# A nanobody against a Lachnospiraceae PARP-type domain-containing protein

Target sequence: MIELTDKKKKSLLEKYKERHGGCAICPGCKEYIRGSDELADVEYIKTKRGTEVFLHRGCFEKVWR

Starting nanobody, numbered sequentially: QLQLVESGGGLVQAGGSMRLSCAASRNIDDYFMGWHRQAPGKQRELVAKFLRHMIHYADSVKGRFTISRDNTKNTVYLQMNSLKVEDTAVYYCAAWDYGTYENYWGQGTQVTVSS

The predicted pose of the binder on its target:
């Protein structure tokens, strides 16, 4: 399994900001995810419908309880 | 939307095994999927959930229960091993659409573990 690099995640975050006019928000902790942040623990998920989700790996437990 | 139908519940002796199934009316890749349960007199609690490759289990079921899926059948499973009387509950299949924030619930299936 190939994981995305921090550089790639930063690129995806910048494109997200351009398309949506704002930073991505982790649905678990409700905090902004910034390109300046430590991204090793951030998962990127693009759904078949085109929805993009950035989620802290540790926040998965908190999302939808 | 999304419709969820549980099956596979019933009566089982302690120490036994049971597999629950949840058929979804459409592709499940875009939903958080999970199982919750509600024992008599208790609040509904999360049992297991997944989104893509991320999986989480409640501490009370870790090592005994396994959540899995078959995307070709739009079906989620809960394999329950080493069942205990305290696992007796109505088990609900559930989904959460993180794009719309909507929750979807099945009707539930009764699991009864007798000693």
């Amino acid at each position: 399994m190939i994981e995305l690099t921090d550089k790639k995640k930063k690129s995806l975050l910048e494109k997200y900001k351009e398309r949506h006019g704002g930073c991505a928000i982790c649905p678990g902790c409700k905090e902004y995810i910034r390109g300046s942040d430590e991204l090793a623990d951030v998962e990127y998920i693009k759904t078949k419908r085109g929805t993009e989700v950035f989620l802290h790996r540790g926040c998965f437990e908190k999302v939808w309880r | 939307q999304l419709q969820l139908v549980e099956s596979g519940g019933g009566l089982v002796q302690a120490g036994g095994s049971m597999r629950l199934s949840c058929a979804a009316s459409r592709n499940i890749d875009d939903y958080f999927m999970g199982w919750h349960r509600q024992a008599p007199g208790k609040q509904r609690e999360l049992v297991a959930k997944f989104l893509r490759h991320m999986i989480h289990y409640a501490d009370s079921v870790k090592g005994r229960f396994t959540i899995s899926r078959d995307n070709t059948k739009n079906t989620v499973y809960l394999q329950m091993n080493s069942l205990k009387v305290e696992d007796t509950a109505v088990y609900y299949c559930a989904a959460w659409d993180y794009g719309t924030y909507e929750n979807y619930w099945g009707q539930g299936t009764q699991v009864t573990v007798s000693s």

Every structure here is a prediction, and every binding outcome is inferred from those structures, not measured.

## The CDR loops

The first trial makes two mutations in CDR1, N27->P and Y31->F. Predicted binding is unchanged. Proline restricts the backbone and phenylalanine lacks tyrosine's hydroxyl, but neither version of the nanobody can be placed reliably on the target. The starting sequence remains the working design.

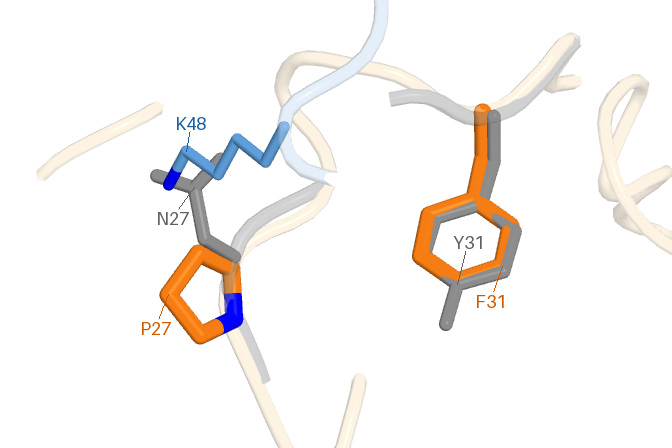
N27->P and Y31->F near target K48, with the old binder overlaid on the new pose, old side chains gray, new ones orange and target residues blue. These views use one predicted model apiece and draw its polar contacts as dashes; the discussion ignores those that don't recur across predictions.

Next come D30->I in CDR1 and A95->F in CDR3, and predicted affinity stays about level. Both add hydrophobic surface, yet the model still offers no trustworthy binding orientation. Neither is kept.

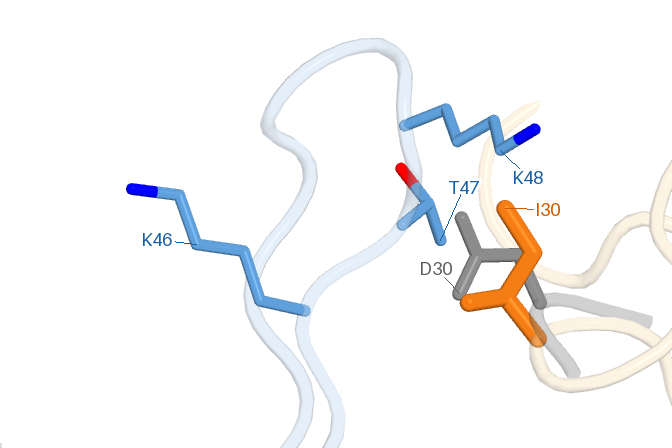
D30->I beside target K46, T47 and K48, with the old binder overlaid on the new pose.

With L51->T in CDR2, predicted affinity falls. Trading leucine for a shorter, polar side chain may remove useful hydrophobic surface, though both poses are too uncertain to confirm that. L51 stays.

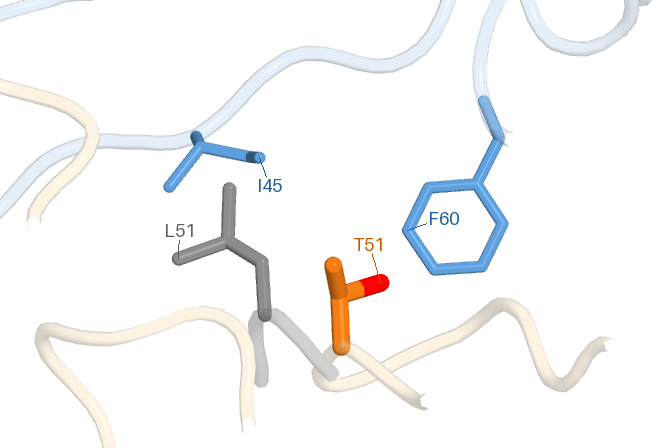
L51->T with target I45 and F60.

The following trial pairs F32->I in CDR1 with G99->D in CDR3. The nanobody is predicted to bind more tightly, and it now has a well-defined pose. Its I32 lies against target F60 and W64, an aliphatic side chain meeting aromatic rings. Its D99 rests on target R49, forms a salt bridge with it and hydrogen bonds to target T51, using a carboxylate that glycine lacks. Either mutation could explain the gain, and both enter the working design.

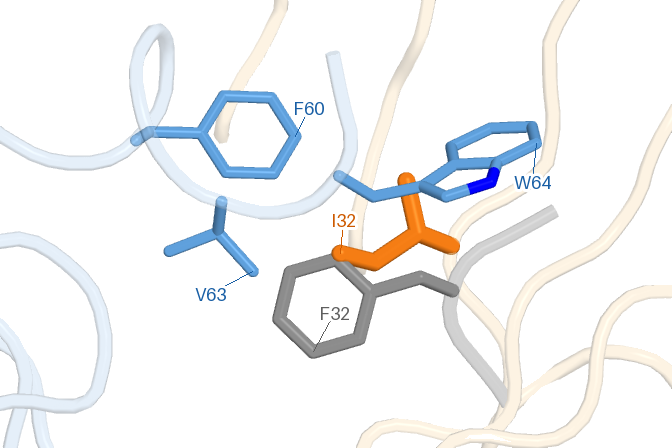
F32->I with target F60, V63 and W64.

## CDR2 and the target strand around I45

Two CDR2 mutations, F50->I and R52->Y, reduce predicted binding. Position 50 only grazes target F60 with either side chain. R52 brushes target I45, K46 and T47, whereas tyrosine settles on I45 alone. Binder D29 also gains packing and a salt bridge with target K48, so the contacts do not readily explain the decline. The pair is dropped.

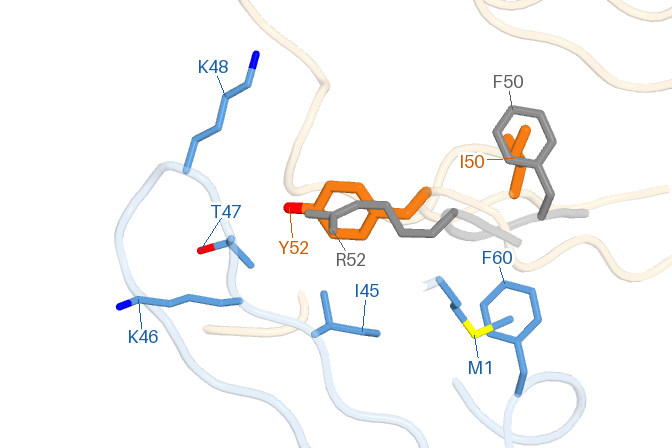
R52->Y and F50->I with target M1, I45 to K48 and F60.

Combining D30->R in CDR1 with R52->S gives a nanobody predicted to bind worse. In the working design, D30 sits against target T47 and K48 and hydrogen bonds to the K48 backbone; the variant has no dependable pose. Arginine may be repelled by target K48 and R49, and serine may be too short to reach the strand. Neither carries forward.

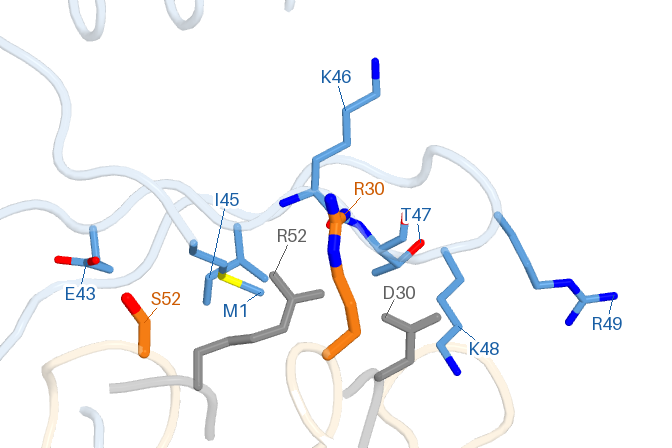
D30->R and R52->S with target E43 and I45 to R49.

R52->Y returns alongside N103->I in CDR3, and predicted affinity decreases. The tyrosine contacts target M1 and I45. At binder position 103, a hydrogen bond to target W64 gives way to nonpolar contact, while binder K49 loses its packing against that tryptophan. The cost could lie at either site, and the working design keeps R52 and N103.

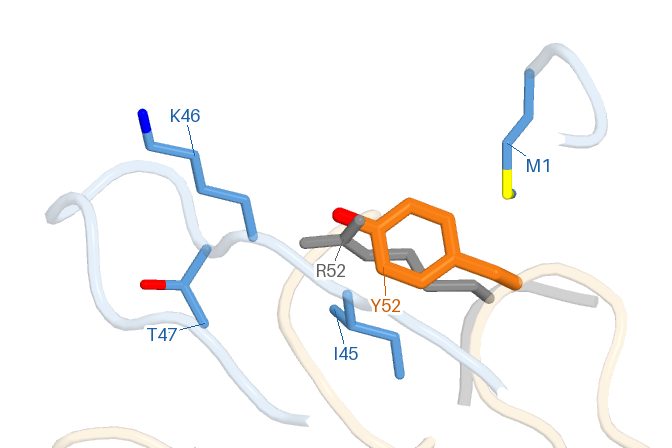
R52->Y with target M1, I45, K46 and T47.

## Around target F60 and W64

With M54->L in CDR2 and W96->A in CDR3, predicted binding is improved. Leucine keeps methionine's contacts with target E43 and F60 but gives up target L55. Alanine still meets target W64, though it no longer reaches V63. Binder D97 and D99 also lose their salt bridges to target R49.

These losses do not account for a gain. Perhaps removing a bulky indole eases crowding beside target W64, or the less flexible leucine costs less to hold in place. Both mutations join the working design.

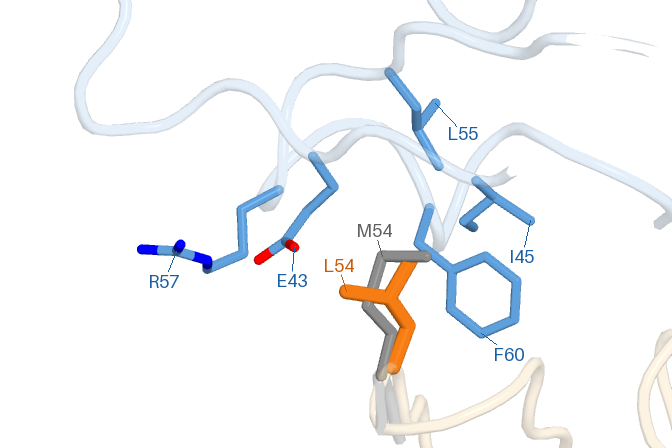
M54->L with target E43, I45, L55, R57 and F60.

The next trial makes L54->M and D99->H, and predicted affinity falls sharply. Before the change, binder D99 hydrogen bonds to target T47 and T51 and lies against T47 and R49. Afterward, the pose is uncertain. Methionine at 54 is compatible with a clear pose in earlier designs, so suspicion falls on the histidine, which is bulkier than aspartate and lacks its negative charge. L54 and D99 stay.

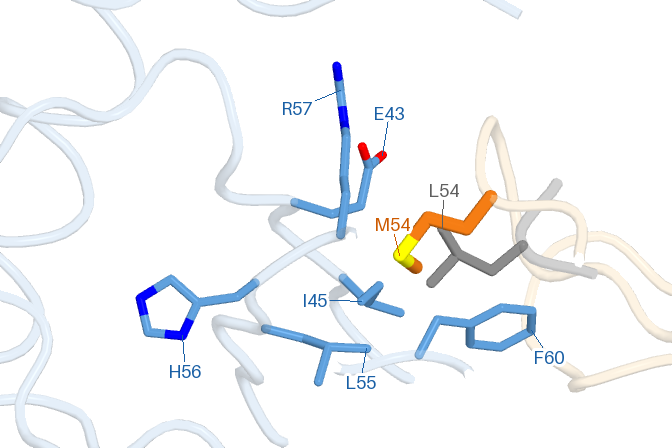
L54->M with target E43, I45, L55 to R57 and F60.

A variant carrying G34->P in CDR1 and A95->S in CDR3 is predicted to bind much more weakly. Both original residues are tiny and just skim target W64, and the variant cannot be placed with confidence. Proline may distort the backbone, or serine's hydroxyl may sit poorly beside the ring. Both mutations are discarded.

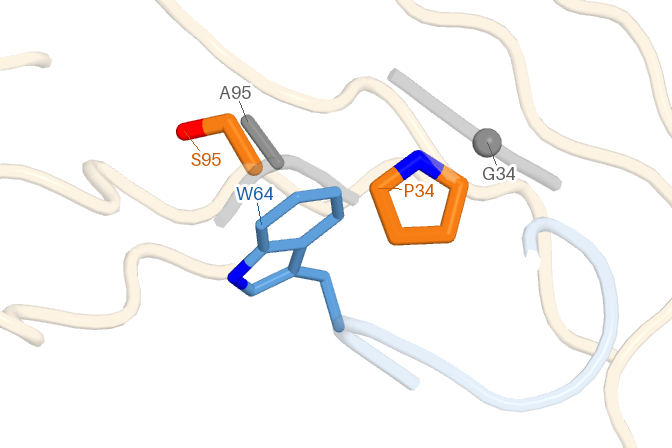
G34->P and A95->S around target W64.

Back in CDR2, F50->M and L51->V greatly reduce predicted binding. F50 makes only glancing contact with target F60, while L51 nestles against target I45 and F60. Without them the pose becomes unreliable. Valine, like the threonine tried earlier, is shorter than leucine and branches near the backbone, so it may fail to span that patch, although losing the F50 ring could also matter. The working design stands.

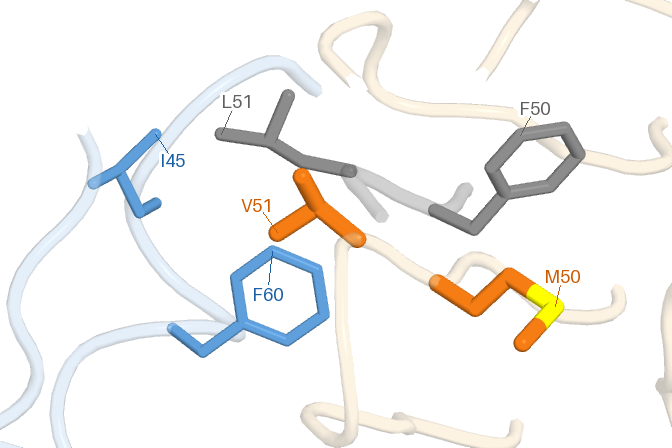
L51->V and F50->M with target I45 and F60.

## CDR3 at the interface

The single mutation Y98->L raises predicted affinity substantially. Tyrosine leans on target V53, whereas leucine lies against target T47. Elsewhere, binder D30 stops packing against target K48. A smaller aliphatic side chain plausibly fits better beside the target strand than a long aromatic one. Here the gain belongs to one mutation, and L98 is carried forward.

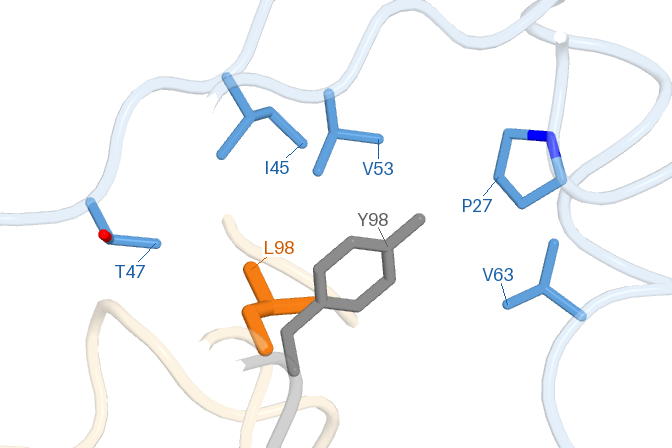
Y98->L with target P27, I45, T47, V53 and V63.

When A95->I and N103->I are made together, the nanobody is predicted to bind far worse. Position 95 remains at the fringe of target W64, and position 103 again exchanges its hydrogen bond to W64 for packing. Both trials containing N103->I fare poorly, which suggests that the bond matters, but neither isolates it. A larger residue at 95 might also strain the base of the loop. Neither mutation is kept.

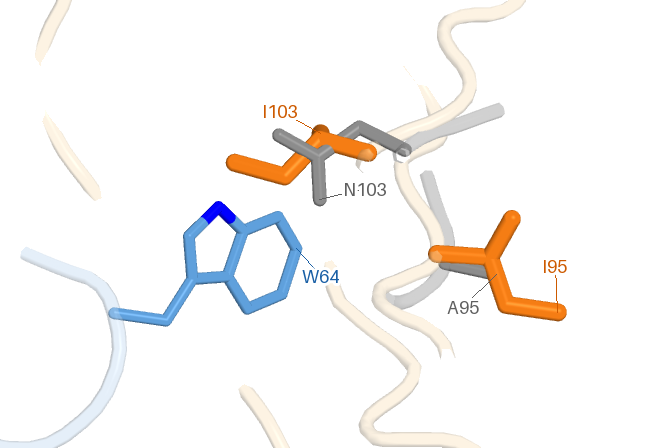
N103->I and A95->I beside target W64.

## CDR1 and CDR2 along the target's helix and strand

With K49->R in CDR2, predicted affinity decreases. Lysine hydrogen bonds to the backbone of target F60, E61, V63 and W64, at and just beyond the end of a helix. Arginine retains the packing against F60, E61 and W64 but bonds only to F60 and E61. Binder I32 picks up a contact with target V63, evidently too little to compensate. Although the charge is the same, lysine's compact ammonium group probably fits among the backbone carbonyls better than a flat guanidinium. K49 stays.

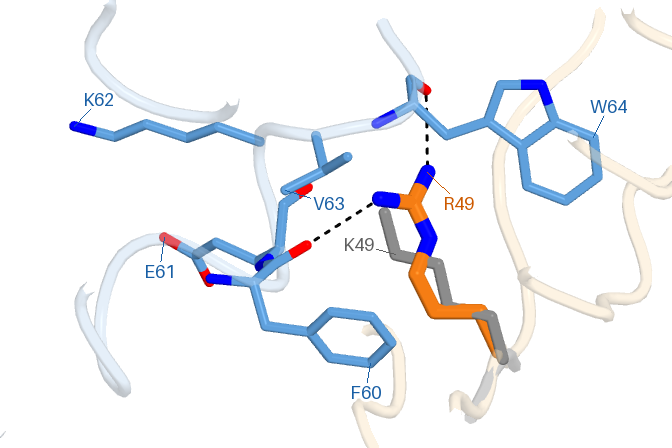
K49->R with target F60 through W64.

Pairing D30->T in CDR1 with H56->I in CDR2 brings a large drop in predicted affinity. Threonine touches target I45 and T47 but lacks aspartate's hydrogen bond to the K48 backbone. Isoleucine meets target F60 and E61, as histidine does.

The changes spread further. Binder N27 trades its hydrogen bond to target K48 for packing, R52 loses its bond to the target K46 backbone, and L98 leaves target T47, while L54 gains contact with target R57. A disrupted polar network along the strand is a likely cause, and the pair is set aside.

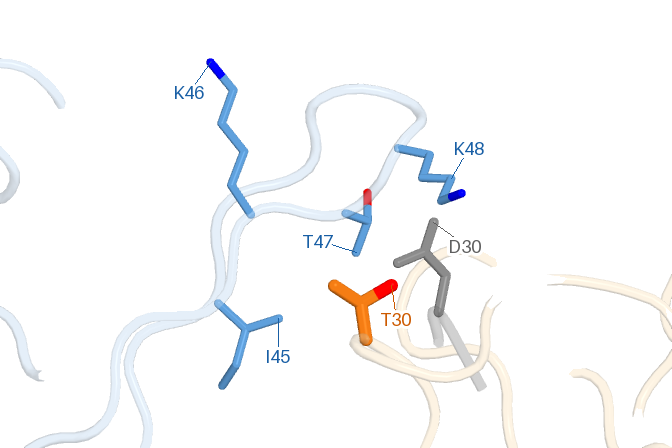
D30->T with target I45, K46, T47 and K48.

The CDR2 mutation L54->I leaves predicted binding essentially unchanged. Both isomers rest against target E43 and F60, suggesting that this position tolerates either branching pattern. The working design retains leucine.

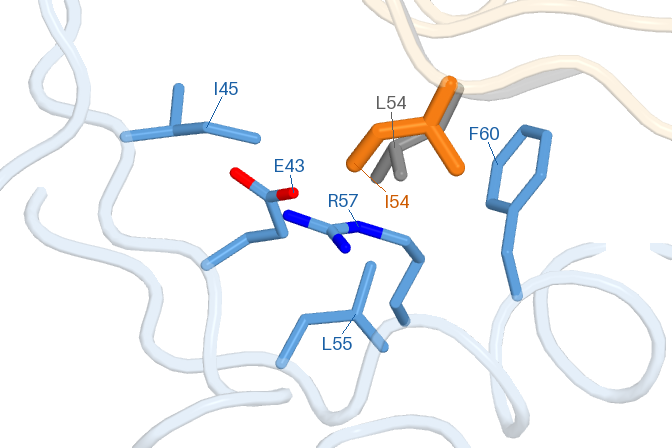
L54->I with target E43, I45, L55, R57 and F60.

## The whole interface

The best design in the series carries F32->I, M54->L, W96->A, Y98->L and G99->D. It has a confidently modelled interface and is predicted to bind far better than the starting nanobody.

Final sequence: QLQLVESGGGLVQAGGSMRLSCAASRNIDDYIMGWHRQAPGKQRELVAKFLRHLIHYADSVKGRFTISRDNTKNTVYLQMNSLKVEDTAVYYCAAADLDTYENYWGQGTQVTVSS

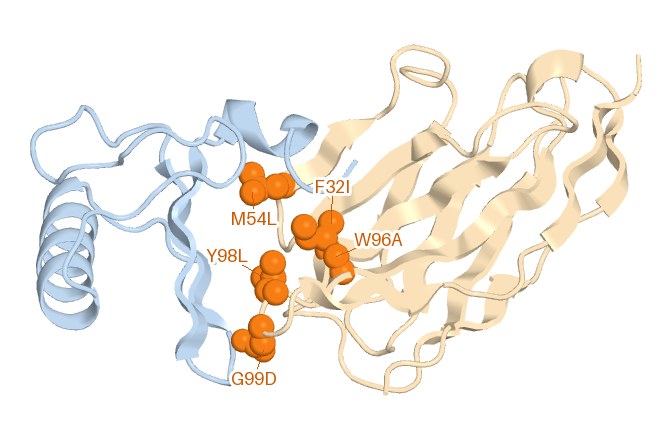
The final complex, with the target pale blue, the binder pale orange and side chains that differ from the start as orange spheres.

The predictions favor a binder that covers target I45, F60 and W64 with modestly sized aliphatic side chains: I32, L51 and leucine or isoleucine at 54. Binder A94, A96 and framework H36 also line target W64, while H56 rests on target F60 and E61. At position 98, leucine against target T47 is strongly preferred to tyrosine.

Around that hydrophobic surface, they favor well-placed polar groups. Binder K49 engages the backbone at the helix end, and N103 hydrogen bonds to target W64. Binder N27, D30, R52, H53 and D99 supply hydrogen bonds along the target from E43 to T51.

The predictions disfavor arginine at 49 and, less certainly, shorter branched residues at 51. Paired trials also argue for caution with proline at 34, anything larger than alanine at 95, and replacements for D30, R52, D99 or N103, especially those that trade a hydrogen bond for hydrophobic contact.